# Redesigning a minibinder for a bacterial nucleotidyltransferase domain

The surface this binder covers, on a bacterial nucleotidyltransferase domain-containing protein, runs from an aspartate-rich loop across a strand to a helix bearing arginine, tyrosine and methionine side chains. The binder has 91 residues. All structures and binding changes here are computed by a model, not measured.

Target: MKPDSPTIAELVQRIVAVANPVRIILFGSAAREEMTPDSDLDVLVVVPEGQHRRRTAGKIYMNLIGFGTPVDVVVATEDDLQRYGDNFSLVYYPVLREGKEVYAAS

Starting binder: NRRRRRRRRWFRRILKRERIPKSALREVVEMIEGLTGPPPEDPDVLFVMALVLMAAGAGEPVSSPRAASKLWKENPEEVEELKKEIEKLLQ

In silico complex, binder last:
Amino acid sequence: MKPDSPTIAELVQRIVAVANPVRIILFGSAAREEMTPDSDLDVLVVVPEGQHRRRTAGKIYMNLIGFGTPVDVVVATEDDLQRYGDNFSLVYYPVLREGKEVYAAS
Amino acid sequence: NRRRRRRRRWFRRILKRERIPKSALREVVEMIEGLTGPPPEDPDVLFVMALVLMAAGAGEPVSSPRAASKLWKENPEEVEELKKEIEKLLQ
Repeated sequence: MKPDSPTIAELVQRIVAVANPVRIILFGSAAREEMTPDSDLDVLVVVPEGQHRRRTAGKIYMNLIGFGTPVDVVVATEDDLQRYGDNFSLVYYPVLREGKEVYAAS
Repeated sequence: NRRRRRRRRWFRRILKRERIPKSALREVVEMIEGLTGPPPEDPDVLFVMALVLMAAGAGEPVSSPRAASKLWKENPEEVEELKKEIEKLLQ
């Protein structure tokens, strides 16, 4: 099952409202179009170097309260993806192989 | 019920993955227990608070830790279960 477009658009809006993302990448069952009614949304939020990853994640989660679907937020930099993208035990591995970019700053 | 179990699984997964310092976990437990402290400025405390509110099913975004503590009172049984999950990490 695919995630619906209005849900993804609202997710992006809530993230952008409180963070400074370079890109937002959907991954996991949503990106594979294998969602069930119990599936979480998995999202990697790519931010500029130097931003505090935990503070940014906290602000995003605070703005997702009431969103209605559990969202798993990972905050990373482009350097994180480059350094760790080949480690099959880490979240970056599925992101690079099946992630779908749903937002890019321009 | 199923939605509650889903939110609790989500909470455990995120909390375990992020390796939160025990001092931040302890501070959130104290806030849940009604012990008064200054509003947290610590990003680790803010993060755990956000997870608790999400997992407890709070209905709207909050802008401050004080606003968050009022929302904990809306879901007391669920928040108590989440506190117990945090306490397991303090062992």

At the start, the binder's arginine-rich first helix meets target D38, D40 and D72, while its third helix lies along the target helix around Y61 and M62. Binder E18 and D44 pair with target R54. Each variant is built from, and compared with, the best design so far, called the parent sequence.

## E18K and F47H

Problem: How does the variant with E18K and F47H fare against the parent sequence?

Solution: It is predicted to fare far worse. In the first helix, E18 forms a salt bridge with target R54, whereas K18 turns to target D72 and V73. In the third, F47 covers target R54, A57, G58 and Y61, but the smaller, more polar histidine reaches only Y61. Both replacements abandon R54, which may explain the loss.

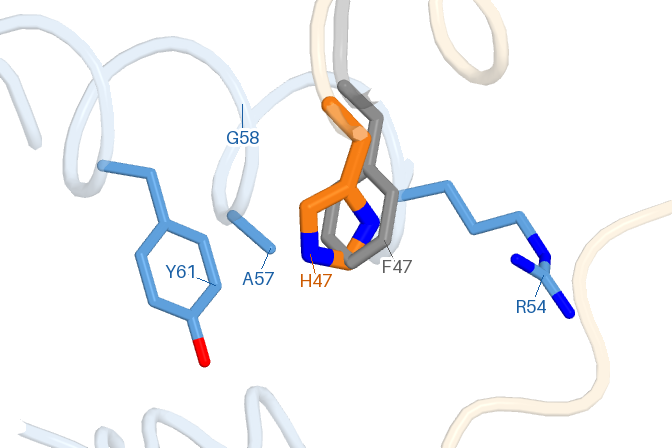
Binder F47H near target R54, A57, G58 and Y61, with the old side chain gray, the new one orange and target residues blue. Each close-up shows one of several predicted models, with close polar atoms joined by dashes; the text follows the consensus of the predictions, so the two can differ.

## M54N and S64M

Problem: Do M54N and S64M make this a better binder?

Solution: Yes, by prediction, and this variant becomes the parent sequence. Binder M54, in the third helix, rests against target Y61, L64 and I65; asparagine keeps I65 and hydrogen-bonds to the Y61 backbone. In the fourth helix, S64 has no steady contact, but methionine reaches target M62. Either the hydrogen bond or the added nonpolar contact could be responsible.

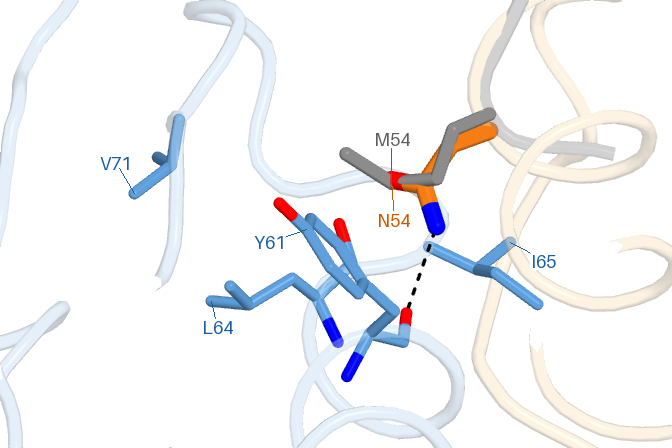
Binder M54N near target Y61, L64, I65 and V71.

## R6Q and I14T

Problem: Claim: the variant with R6Q and I14T binds better than the parent sequence. Agree or disagree?

Solution: Disagree; it is predicted to bind far worse. Neutral Q6 loses arginine's salt bridge with target D40 and its hydrogen bond to the D38 backbone. T14 hydrogen-bonds to target D72 but gives up isoleucine's contact with Y61. The first helix thus sheds both charge and nonpolar surface, and either may matter.

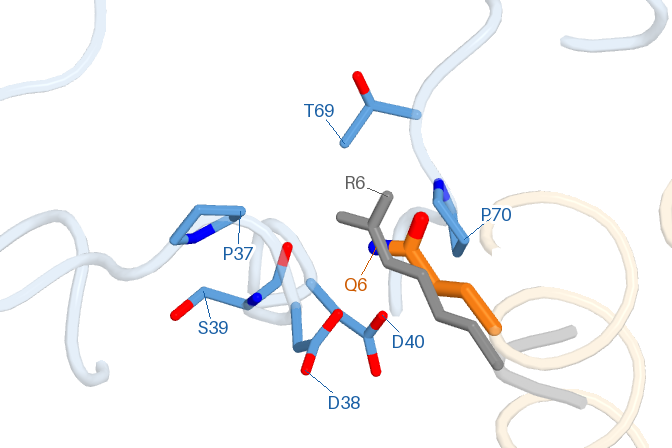
Binder R6Q near target D38, S39, D40 and P70.

## E41S and A50R

Problem: Are E41S and A50R likely to make the binder stickier?

Solution: No, it is predicted to be less sticky. Binder loop residue E41 hydrogen-bonds through its backbone to target R55, which S41 only brushes. In the third helix, A50 touches target Y61 and M62, while R50 shifts to G58 and M62. Removing an acid and adding a base may suit this positively charged target helix poorly.

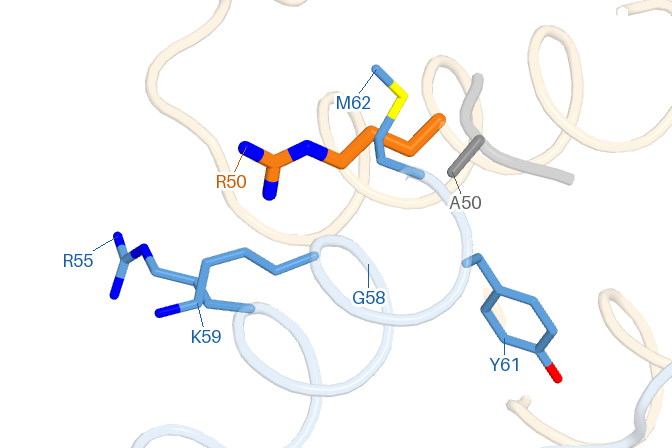
Binder A50R near target G58, K59, Y61 and M62.

## R3E and N54M

Problem: Evaluate the effect of R3E and N54M on affinity for the target.

Solution: Predicted affinity decreases. Binder R3 has no steady contact, and E3 merely grazes target G68. M54 regains target L64 but cannot make asparagine's hydrogen bond to the Y61 backbone. That bond may be worth more than the extra packing, although E3 also brings negative charge to a helix facing target aspartates.

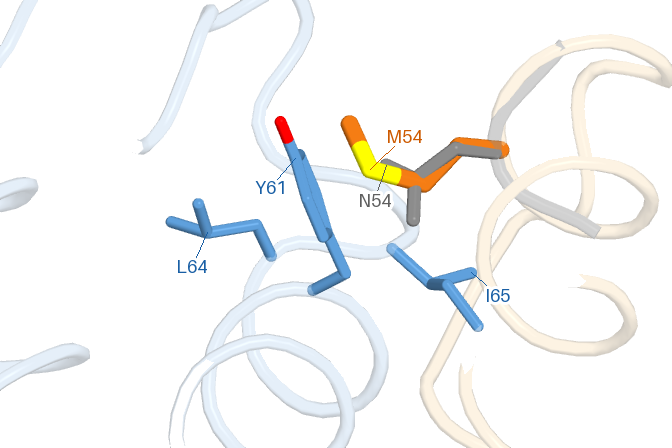
Binder N54M near target Y61, L64 and I65.

## F47Y and L51F

Problem: How does the variant with F47Y and L51F compare with the parent sequence?

Solution: It is predicted to fare far worse, and the model cannot place it reliably. In the parent sequence, binder F47 and L51 both lie against target Y61, with F47 also touching R54 and A57. An added hydroxyl and a larger ring may overcrowd this patch, but there are no dependable new contacts to confirm it.

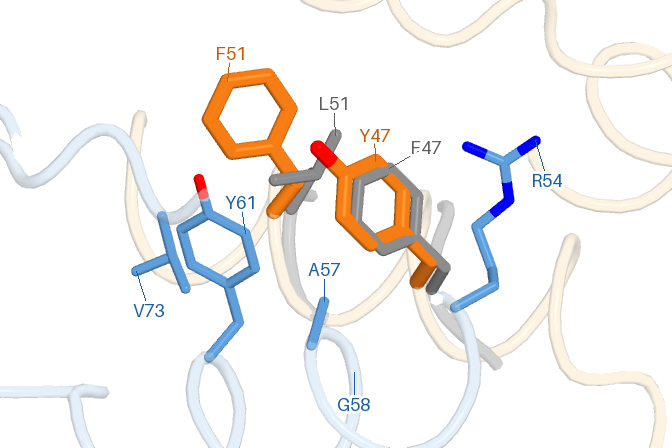
Binder F47Y and L51F near target R54, A57, G58, Y61 and V73.

## I20R and D44S

Problem: Do I20R and D44S improve the binder?

Solution: No, it is predicted to be much worse, with no trustworthy bound arrangement. In the parent sequence, binder I20 sits in a loop at the edge of target R54, and D44, in the third helix, forms a salt bridge with that arginine. Removing the acid while adding a positive charge nearby plausibly disfavors R54.

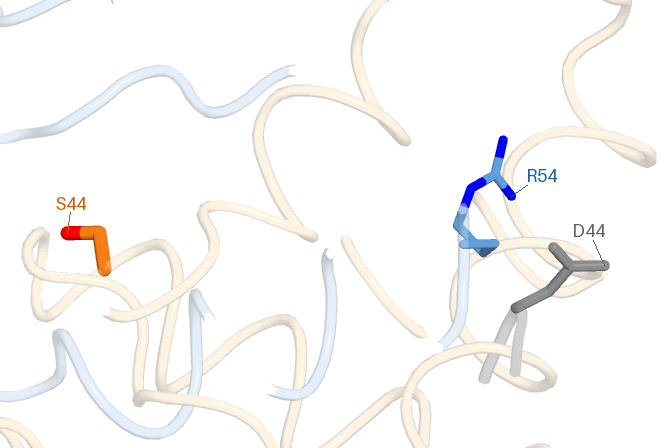
Binder D44S near target R54, with the variant laid onto the earlier design's pose.

## A50Q

Problem: Claim: the A50Q variant binds better than the parent sequence. Agree or disagree?

Solution: Disagree; predicted binding is about equal, so the parent sequence stays. Glutamine keeps alanine's contact with target M62 and trades Y61 for G58. Binder R17 gains a hydrogen bond to the target V73 backbone, while binder R6 loses its hold on target S39 and P70. Position 50 apparently has room for a longer neutral side chain.

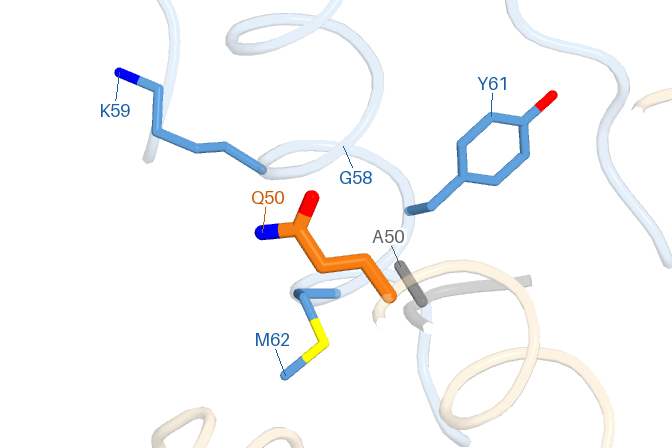
Binder A50Q near target G58, K59, Y61 and M62.

## I20Q

Problem: Is I20Q likely to make the binder stickier?

Solution: No, it is predicted to be far less sticky. Glutamine hydrogen-bonds to target R54, which isoleucine only skims, yet binder I14 loses target Y61 and binder L53 loses target M62. The new bond does not explain the result. Isoleucine may support the binder's own fold, which would also fit the poor showing of the variant containing I20R.

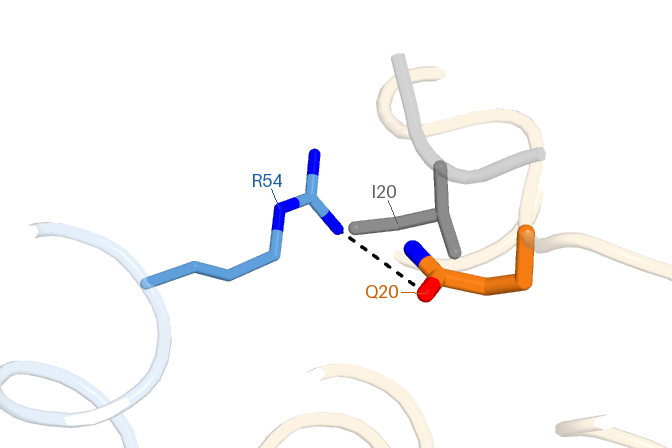
Binder I20Q near target R54.

## E18D and A50F

Problem: Evaluate how E18D and A50F affect affinity.

Solution: There is no discernible effect on predicted affinity, and neither replacement is kept. The shorter D18 retains the backbone hydrogen bond to target R54 but loses the salt bridge. F50 adds target G58 to alanine's contacts with Y61 and M62, while binder L53 and M64 lose M62. Gains and losses may cancel.

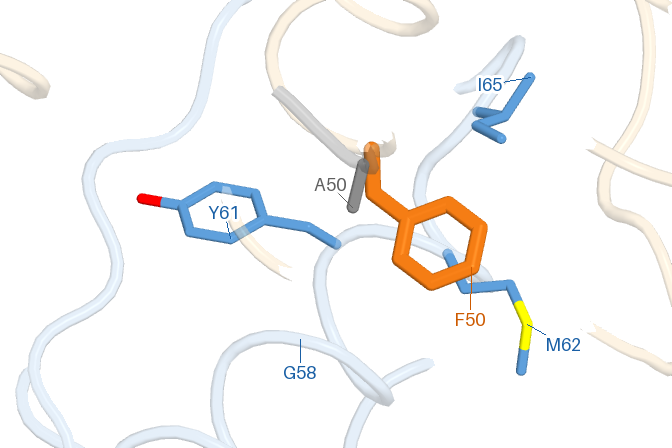
Binder A50F near target G58, Y61, M62 and I65.

## R17H and N54M

Problem: How does the variant with R17H and N54M fare?

Solution: It is predicted to fare far worse than the parent sequence. In the first helix, R17 forms a salt bridge with target D72, while the shorter, mostly neutral histidine makes no lasting contact. M54 again exchanges the hydrogen bond to target Y61 for packing. The drop exceeds that of R3E with N54M, suggesting that the salt bridge matters.

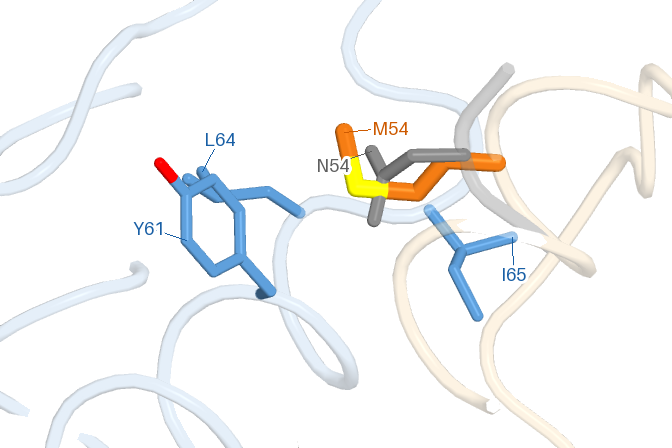
Binder N54M near target Y61, L64 and I65.

## G59F

Problem: Does G59F make this a better binder?

Solution: No, it is predicted to be about the same and is not kept. This position lies in the loop after the binder's third helix, where glycine and phenylalanine alike only graze target I65 and G66. The ring seems to find little to cover.

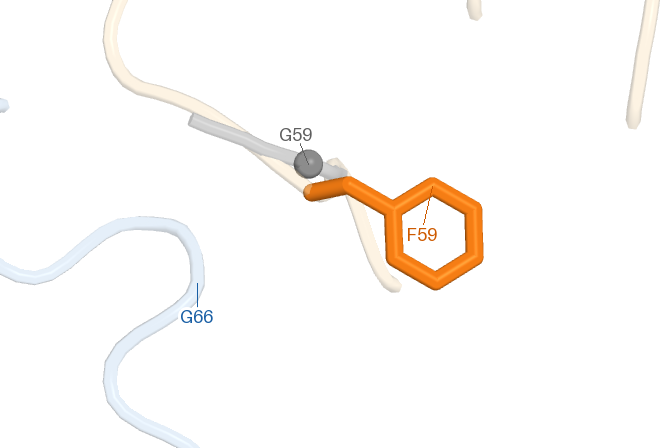
Binder G59F near target G66.

## G59R

Problem: Claim: the G59R variant binds better than the parent sequence. Agree or disagree?

Solution: Agree; it is predicted to bind better and becomes the parent sequence. Arginine, like glycine, hardly reaches target I65 and G66. Binder F47 gains target G58, and binder R7 loses a hydrogen bond to the target G68 backbone. These contacts do not clearly explain the gain, though the result with phenylalanine suggests that bulk alone is insufficient.

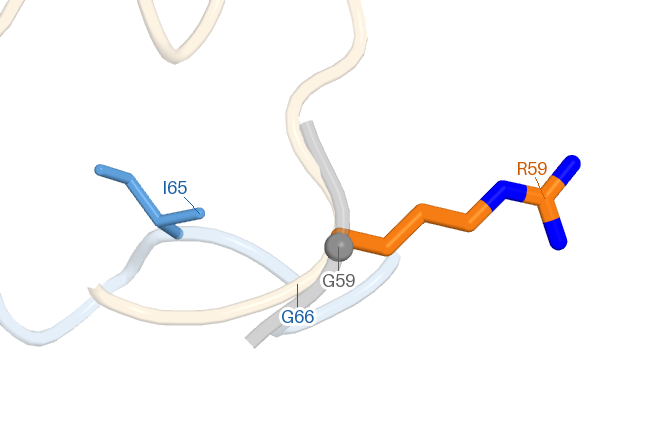
Binder G59R near target I65 and G66.

## I14Q and E60P

Problem: Are I14Q and E60P likely to make the binder stickier?

Solution: No, it is predicted to be far less sticky. Q14 turns isoleucine's packing against target Y61 and D72 into hydrogen bonds, and neighboring binder W10 loses its packing with target V71. In the loop, P60 settles against target I65, which E60 only brushes. As with I14T, a polar residue may disturb the nonpolar cluster, but proline could also strain the loop.

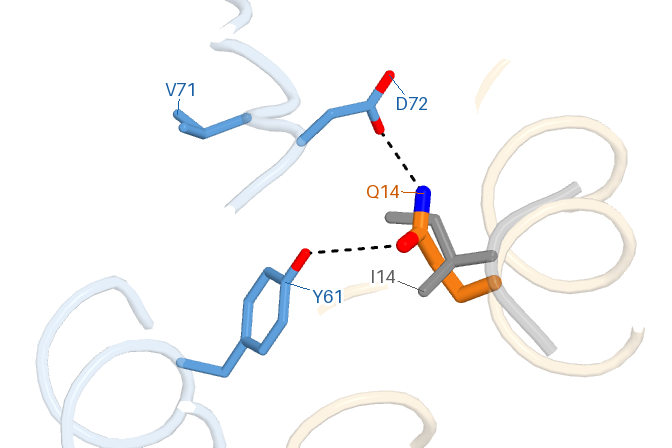
Binder I14Q near target Y61, V71 and D72.

## L46F and L82V

Problem: Evaluate the effect of L46F and L82V on affinity.

Solution: Predicted affinity increases, and this variant becomes the parent sequence. L46, in the third helix, has no steady contact at this stage, whereas F46 spreads over target G58, K59 and M62. Glycine's lack of a side chain probably leaves room for the ring. Neither leucine nor valine at binder position 82, in the fifth helix, steadily touches the target, so F46 is the likelier contributor.

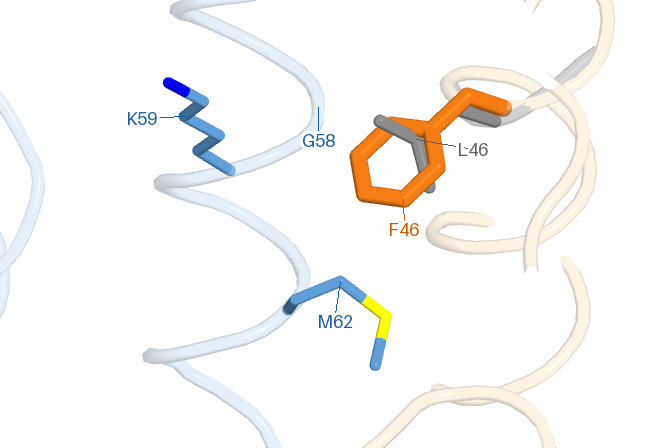
Binder L46F near target G58, K59 and M62.

## R6Y and F46L

Problem: How does the variant with R6Y and F46L compare with the parent sequence?

Solution: It is predicted to fare worse. Y6 keeps target D38 and P70, but loses the S39 backbone bond and offers D40 a hydrogen bond in place of a salt bridge. L46 leaves target G58, K59 and M62 and just brushes R55. Lost charge and lost ring contact could both contribute.

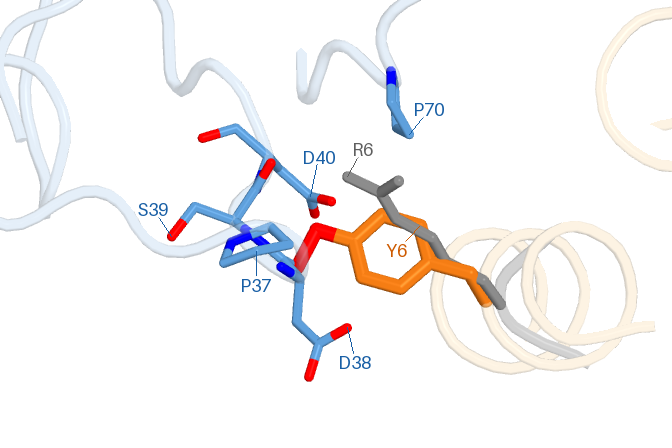
Binder R6Y near target D38, S39, D40 and P70.

## F46L and N54A

Problem: Do F46L and N54A make this a better binder?

Solution: No, the prediction is a worse one. Leucine again gives up the ring's contacts with target G58, K59 and M62. Alanine cannot make asparagine's hydrogen bond to the target Y61 backbone and scarcely reaches I65. This is consistent with roles for both F46 and N54, without separating them.

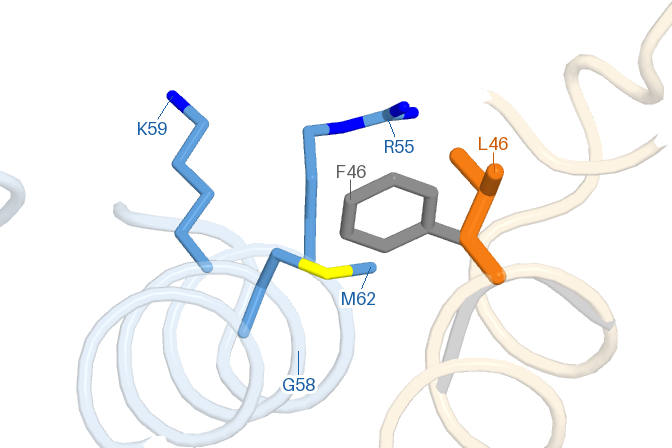
Binder F46L near target R55, G58, K59 and M62.

## The resulting design

The best design carries L46F, M54N, G59R, S64M and L82V. It is predicted to bind far better than the starting binder, with a confidently modelled interface.

Final binder: NRRRRRRRRWFRRILKRERIPKSALREVVEMIEGLTGPPPEDPDVFFVMALVLNAAGAREPVSMPRAASKLWKENPEEVEEVKKEIEKLLQ

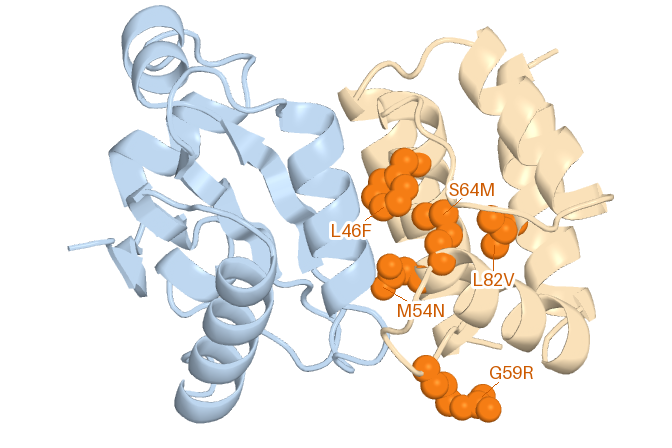
The whole final complex, with the target pale blue, the binder pale orange and side chains that differ from the start as orange spheres.

## What this target wants

The predictions favor matched charges: binder arginines at 6, 13 and 17 facing target D40 and D72, and binder acids at 18 and 44 facing target R54.

Around target Y61 and M62, they favor nonpolar binder residues: W10, I14, F47, L51, L53 and M64, with an aromatic ring at 46 over target G58. Asparagine at binder position 54 supplies a hydrogen bond to the target backbone. Position 50 appears tolerant of larger neutral residues, and R59 and I20 are favored despite little direct contact.

The predictions argue against removing the paired charges, adding positive charge near target R54, making binder positions 14 or 20 polar, and enlarging 47 and 51 together. Most of these preferences come from paired replacements, so individual contributions remain inferences.